# A minibinder against a Bacillales phage protein

The binder covers one face of a helix on its target, a phage protein from Bacillales, together with a neighboring patch of loops and strands. The helix offers a hydrophobic stripe with polar edges, while the patch is rich in acidic side chains.

Target sequence: MSKMAIKISTNGPFSKCVVPLRKYTGLGITDIKNKIENKEFFAETDANDIDEMENLKGLVDNLLKLGAEVKIFDSDEYGEGIFDYQEISYDEFINNIDRLKEIMEELQDYNDALSDEV

Starting binder, 66 residues: NKEDIRERIRIYRRILNQIGKELVKKVIELKGEGKSSEEILEAVKQLILEMKFLIKQIEKLEKELQ

Co-folded model of the target and the binder:
């Protein structure tokens, strides 16, 4: 399964970021603080799910607006070396979402063309 | 633009992998329910067609890289 995730820098405005992070993750404030301090991943997201990816984008955009330093990671989809996360840029992240939408529309159009009209 | 083509291939492959896993899961579930081979094939027919479409798109893009 392919996933995307984020990390939040310890240098960011923690008190402002805790609200959206708590709302998004359901974690308590202490857990969020520990995950930031330990440089753990937040918001692991199915990279093939447009709705989940849009929700992740909303979180990233909100955190950036609040002044957080957000790192975005993409994982390898295939294999035994399971979530080999690699950092990607914000632009790469946005392009990925746009391409995912385009490809899902192509697939939907293909499926619609196969359907008989009643 | 070769970088854009490689990105599209990667995303097609991710979707292909997910549909393949959905196919296997659905076959196992339907076998567990005692469904016939014909009932199972009909239930997964759409997933098979989607996978074939995605494979064709990947093949087209791979030729553009060469």
């Amino acid at each position: 399964m392919s996933k995307m995730a984020i990390k939040i820098s310890t240098n960011g405005p923690f008190s402002k970021c805790v609200v959206p992070l708590r709302k998004y993750t359901g974690l308590g404030i202490t857990d969020i603080k520990n995950k930031i301090e330990n440089k753990e991943f937040f918001a692991e997201t199915d990279a093939n799910d447009i709705d989940e990816m849009e929700n992740l984008k909303g979180l990233v955009d909100n955190l950036l607006k609040l002044g957080a330093e957000v790192k975005i990671f993409d994982s390898d989809e295939y294999g035994e070396g399971i979530f080999d996360y690699q950092e990607i840029s914000y632009d790469e992240f946005i392009n990925n979402i746009d391409r995912l939408k385009e490809i899902m529309e192509e697939l939907q159009d293909y499926n619609d063309a196969l359907s008989d009209e009643v | 633009n070769k970088e854009d083509i490689r990105e599209r291939i990667r995303i097609y492959r991710r979707i292909l992998n997910q549909i393949g896993k959905e196919l296997v899961k659905k076959v196992i579930e339907l076998k567990g329910e005692g469904k016939s081979s014909e009932e199972i094939l009909e239930a997964v027919k759409q997933l098979i067609l989607e996978m074939k479409f995605l494979i064709k798109q990947i093949e087209k893009l791979e030729k553009e890289l060469q």

Binder helix 1 lies against target L100, I103 and M104 and reaches the patch around N48 and D74. Binder helix 2 meets the stripe farther along, from L107 to L114.

All structures here, and all verdicts on whether a mutation helps, harms or maintains binding, are computed rather than measured. Each mutant is made from, and compared with, the working design, the best one so far.

## Helix 1 and the center of the site

Q: Binder I15 rests on target L100, I103 and M104. What does I15→V do?

A: The mutant ranks about the same, so I15 stays. Valine keeps I103 and M104 but loses L100, while binder R14 gains contacts with target A47, N48 and N96. The extra methyl group of isoleucine seems dispensable.

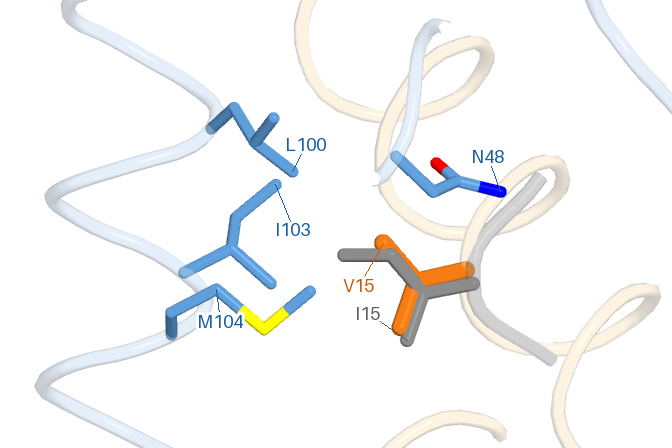
I15→V beside target L100, I103 and M104, with the old side chain gray, the new one orange and target residues blue. These views use one predicted model apiece and draw its polar contacts as dashes; the discussion ignores those that don't recur across predictions.

Q: Binder E7 hydrogen-bonds to target N96, K21 grazes M1, and E50 lies against L107 and hydrogen-bonds to N111. How does E7→R/K21→N/E50→D fare?

A: It ranks worse and is dropped. R7 forms a salt bridge with target E92 but sits near the positive R99. N21 has no steady contact, and D50 keeps the hydrogen bond to N111 without packing against it. Charge repulsion or the shorter acid could be responsible.

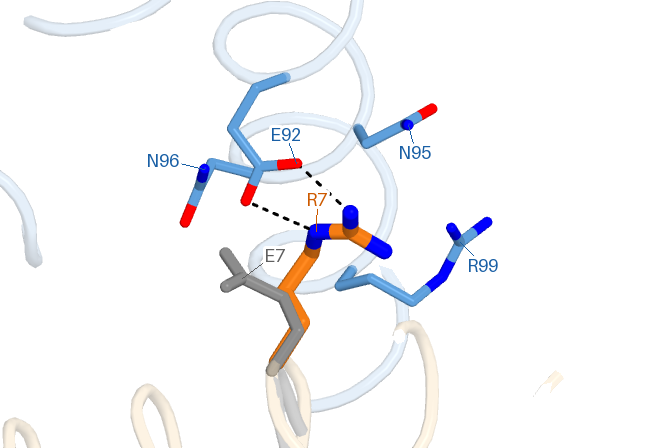
E7→R with target E92, N95, N96 and R99.

Q: Binder Y12 touches target I103 and hydrogen-bonds to E106, I15 sits on the stripe, and Q18 hydrogen-bonds to N48. What follows from Y12→V/I15→D/Q18→N?

A: The calculation strongly disfavors it, and it is discarded without a reliable pose. Burying aspartate against hydrophobic residues is probably costly, though the other mutations may contribute.

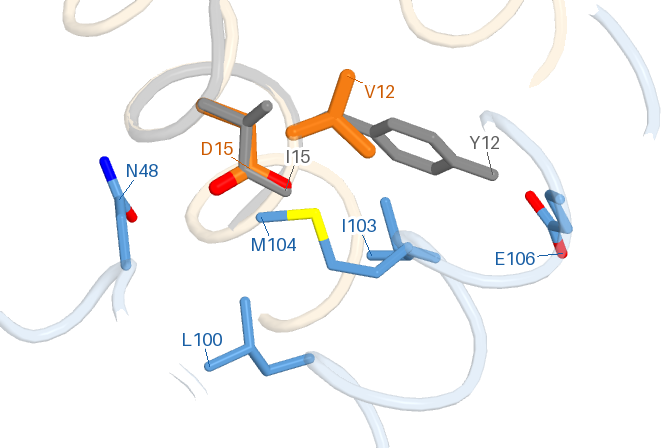
I15→D and Y12→V, laid onto the working design's pose, near target L100, I103, M104 and E106.

Q: Binder R14 touches target S2, forms a salt bridge with D74, and makes backbone hydrogen bonds with N48 and S75. What happens with R14→H?

A: This mutant ranks worse, so arginine stays. Its placement on the target is uncertain, but histidine, shorter and mostly uncharged, is probably a poor partner for the acidic patch.

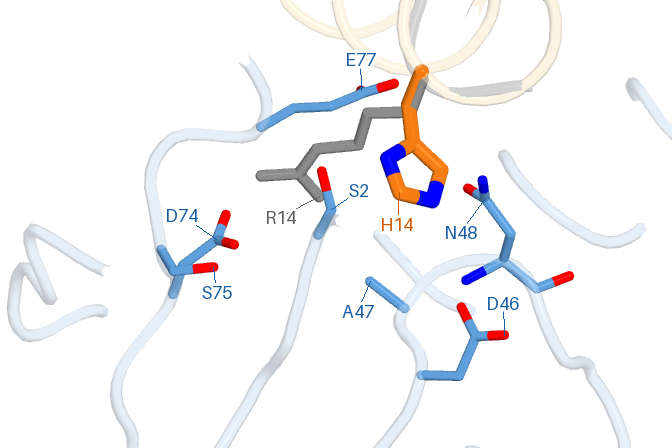
R14→H, laid onto the working design's pose, near target S2, N48, D74 and S75.

## The polar borders

Q: On helix 2, binder Q46 only brushes target N111. What comes of Q46→M?

A: The ranking is essentially unchanged, and Q46 is retained. Methionine reaches target L114, but this contact at the end of the stripe apparently adds little.

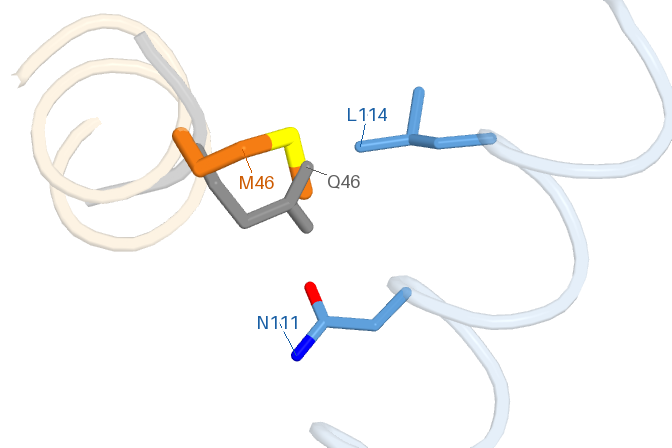
Q46→M with target N111 and L114.

Q: How does E7→F fare, replacing the binder's hydrogen-bond partner for target N96 with a ring?

A: It is neither favored nor disfavored, and is not adopted. Phenylalanine lies against target N95, N96 and R99, while binder I11 loses L100 and new polar contacts appear elsewhere. The gains and losses may cancel.

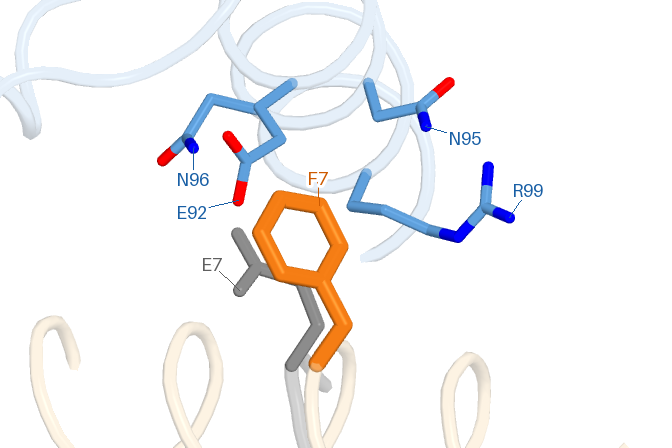
E7→F with target E92, N95, N96 and R99.

Q: Binder R14 links target S2, N48, D74 and S75. What is the effect of R14→V?

A: The mutant ranks far worse and is set aside. No dependable pose emerges. As with histidine, the likely cause is the loss of arginine's reach and charge, and valine's side chain cannot hydrogen-bond at all.

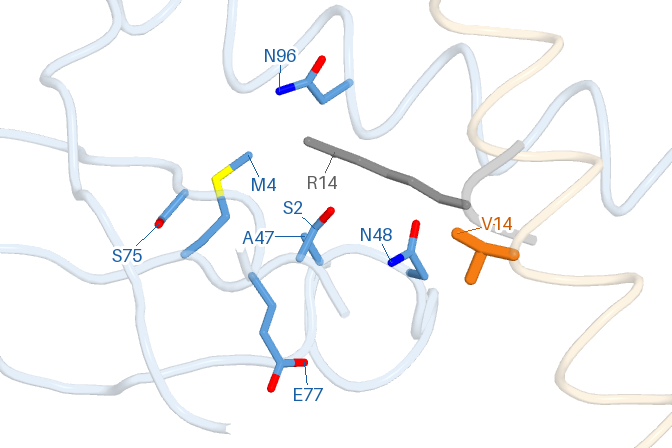
R14→V with target S2, N48, S75 and E77.

Q: Binder R8 forms a salt bridge with target E102 while pressing against the like-charged R99. What does R8→W do?

A: The calculation favors it, and it becomes the working design. Tryptophan spreads over target R99, E102 and I103. Elsewhere, binder K21 pairs with target E77, and binder L54 meets target L107. Trading repulsion for broad packing probably outweighs the lost salt bridge.

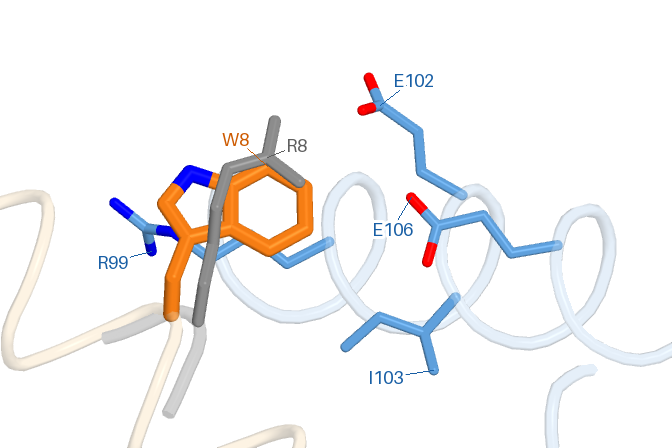
R8→W with target R99, E102, I103 and E106.

## Along the target helix

Q: Binder D4 pairs with target R99, Q18 hydrogen-bonds to N48, and E50 contacts L107 and N111. Where does D4→H/Q18→M/E50→P rank?

A: It ranks worse and is not kept. H4 hydrogen-bonds to target R99, M18 touches N48 without a hydrogen bond, and P50 only skims L107 and Y110. Lost polar contacts could explain the result, as could proline's tendency to disturb a helix.

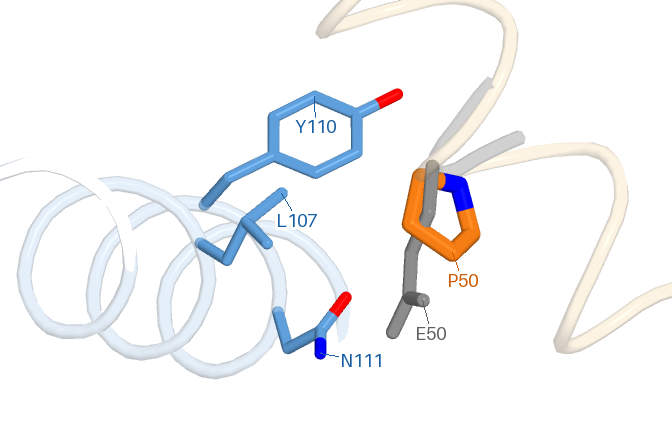
E50→P with target L107, Y110 and N111.

Q: Binder D4 pairs with target R99, R13 has no steady partner, and I15 rests on the stripe. What about D4→E/R13→K/I15→V?

A: The result is about level, leaving the working design unchanged. E4 hardly meets target R99, K13 remains free, and V15 again keeps I103 and M104. The salt bridge from position 4 appears to matter little.

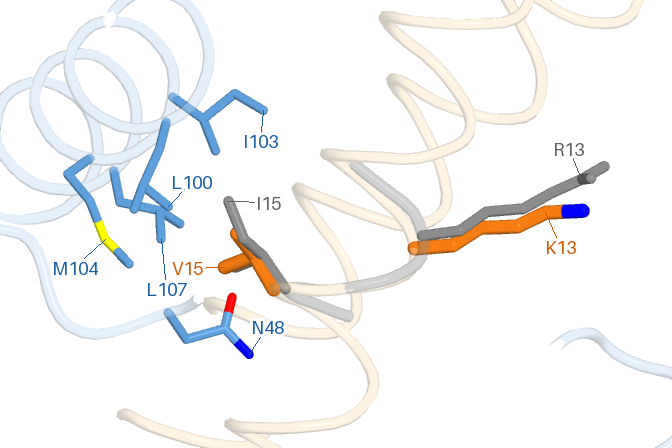
I15→V and R13→K with target N48, L100, I103 and M104.

Q: Binder L49 nestles against target Y110 and L114. How does L49→F compare?

A: It is disfavored, so leucine stays. Phenylalanine keeps L114 but loses Y110, suggesting that a flat, bulky ring fits here less well than a branched side chain.

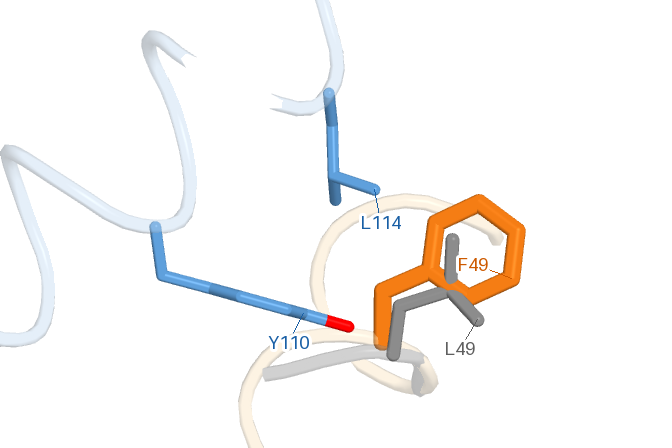
L49→F with target Y110 and L114.

Q: Binder R14 now pairs with target D76 as well as D74, I15 covers the stripe, and E50 contacts L107 and N111. What does R14→V/I15→V/E50→Q bring?

A: It ranks worse and is dropped. V14 touches target S2 and N48 but has none of arginine's salt bridges or hydrogen bonds. Q50 preserves glutamate's contacts, and V15 is neutral on its own, so position 14 is the likeliest cause.

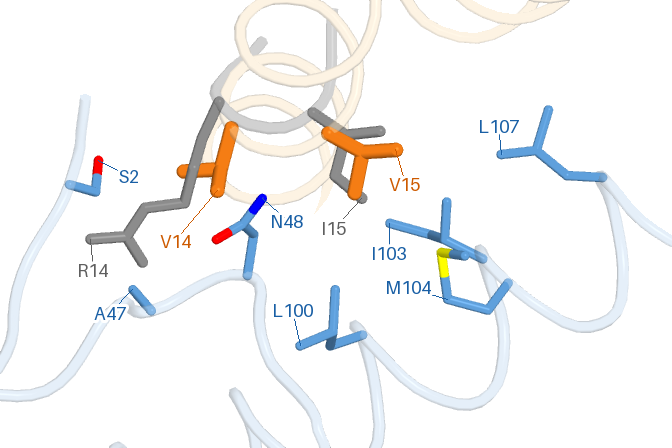
R14→V and I15→V with target S2, N48, I103 and M104.

Q: In the working design, binder E7 leans on target R99. What happens with E7→Q?

A: The mutant ranks better and is carried forward. Glutamine leans on R99 too, so the contacts do not explain the gain. Removing a negative charge near target E92 might help, but phenylalanine also removes it, without benefit, in the starting design.

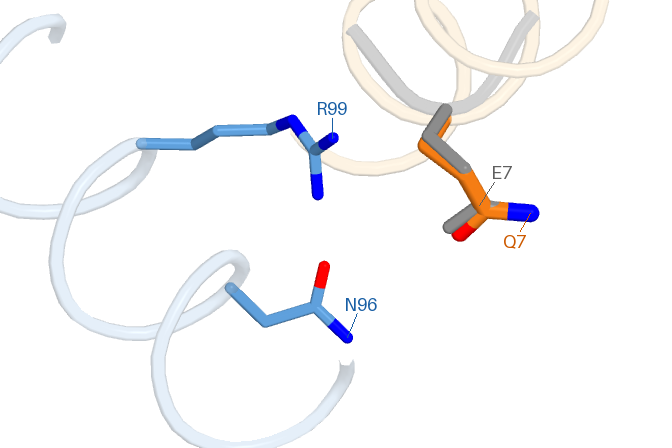
E7→Q with target N96 and R99.

## The hydrophobic stripe and its flanks

Q: Binder D4 pairs with target R99, L49 rests on Y110 and L114, and E50 meets L107 and N111. How does D4→N/L49→K/E50→D fare?

A: The calculation disfavors it, and the working design stands. N4 hydrogen-bonds to target R99, K49 scarcely reaches Y110 and L114, and D50 again loses packing against N111. Binder L54 also leaves target L107. Looser packing along helix 2 is a plausible cause.

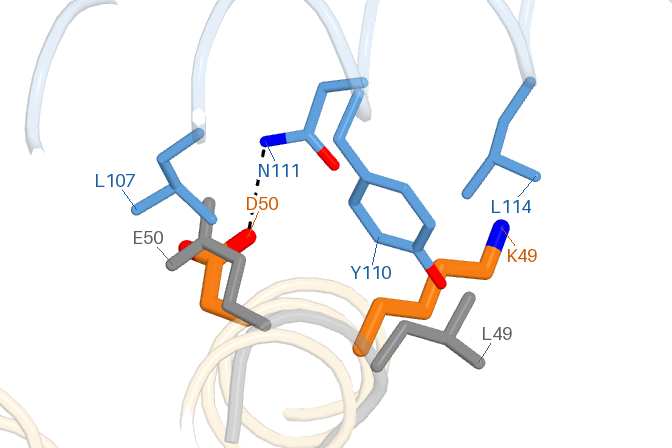
E50→D and L49→K with target L107, Y110, N111 and L114.

Q: Binder I11 contacts target N96, R99, L100 and I103, I15 sits beside it on the stripe, and I40 has no steady target contact. What results from I11→Q/I15→V/I40→V?

A: It ranks better, and all three mutations enter the working design. Q11 hydrogen-bonds to target N96 and R99 while still touching I103. Both Q11 and V15 give up L100, V40 stays off the target, and binder D4 loses its salt bridge. The new hydrogen bonds may drive the gain, but no mutant isolates Q11.

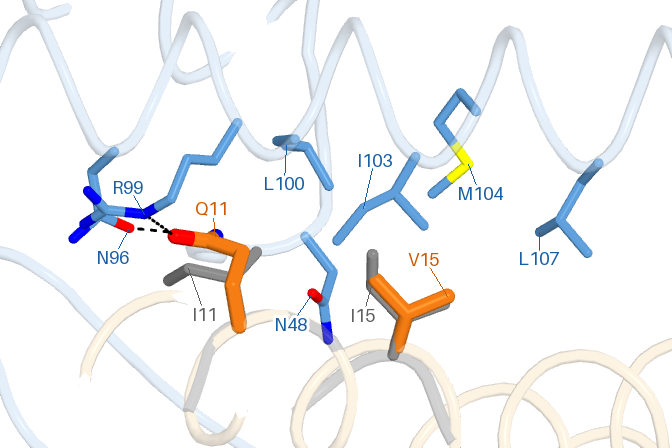
I11→Q and I15→V with target N96, R99, L100, I103 and M104.

Q: Binder R10 forms salt bridges with target D74 and D76, Y12 touches I103 and hydrogen-bonds to E106, and E50 meets L107 and N111. What does R10→L/Y12→F/E50→D do?

A: It ranks far worse, cannot be placed with confidence, and is discarded. It removes a positive charge at the acidic patch, deletes the hydroxyl that meets target E106 and shortens residue 50, any of which could contribute.

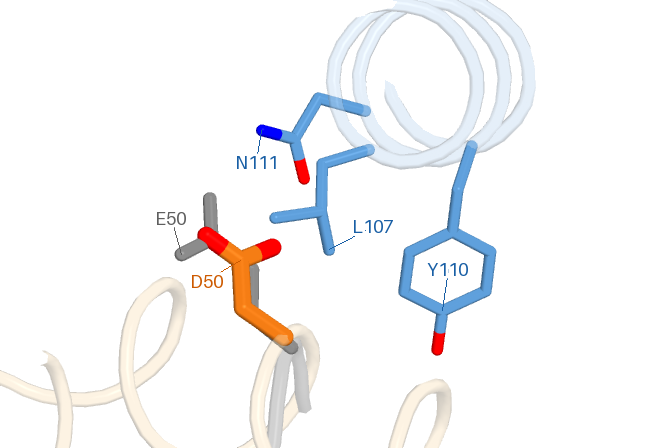
E50→D, laid onto the working design's pose, near target L107, Y110 and N111.

## The whole interface

The best design overall carries E7→Q/R8→W/I11→Q/I15→V/I40→V. It ranks far better than the start, and its interface is predicted with confidence.

Final sequence: NKEDIRQWIRQYRRVLNQIGKELVKKVIELKGEGKSSEEVLEAVKQLILEMKFLIKQIEKLEKELQ

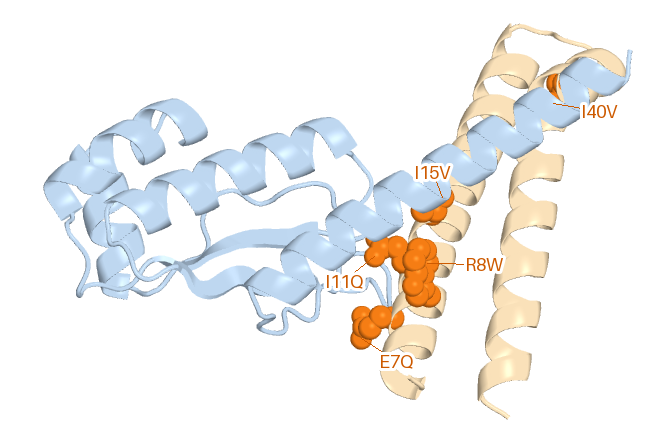
The final complex, with the target pale blue, the binder pale orange and side chains that differ from the start as orange spheres.

At the target's acidic patch, the predictions favor long, positive side chains. Binder R14 is the clearest case, since every mutant replacing it ranks worse. R10 and K21 add salt bridges there, though neither is tested alone.

Around target R99, the calculation favors uncharged binder residues: tryptophan at 8 for broad packing, glutamine at 7 and, less certainly, a hydrogen-bonding glutamine at 11. Over target I103 and M104, binder position 15 accepts isoleucine or valine, with Y12 alongside reaching target E106.

On binder helix 2, the favored design covers the far end of the stripe with L49, F53 and L54, while E50 both packs against and hydrogen-bonds to target N111.

The predictions argue against a short, uncharged residue at binder position 14 and against phenylalanine at 49. On the weaker evidence of combined mutants, they also discourage a charge at 15 or 49, arginine at 7, replacement of Y12, and aspartate or proline at 50.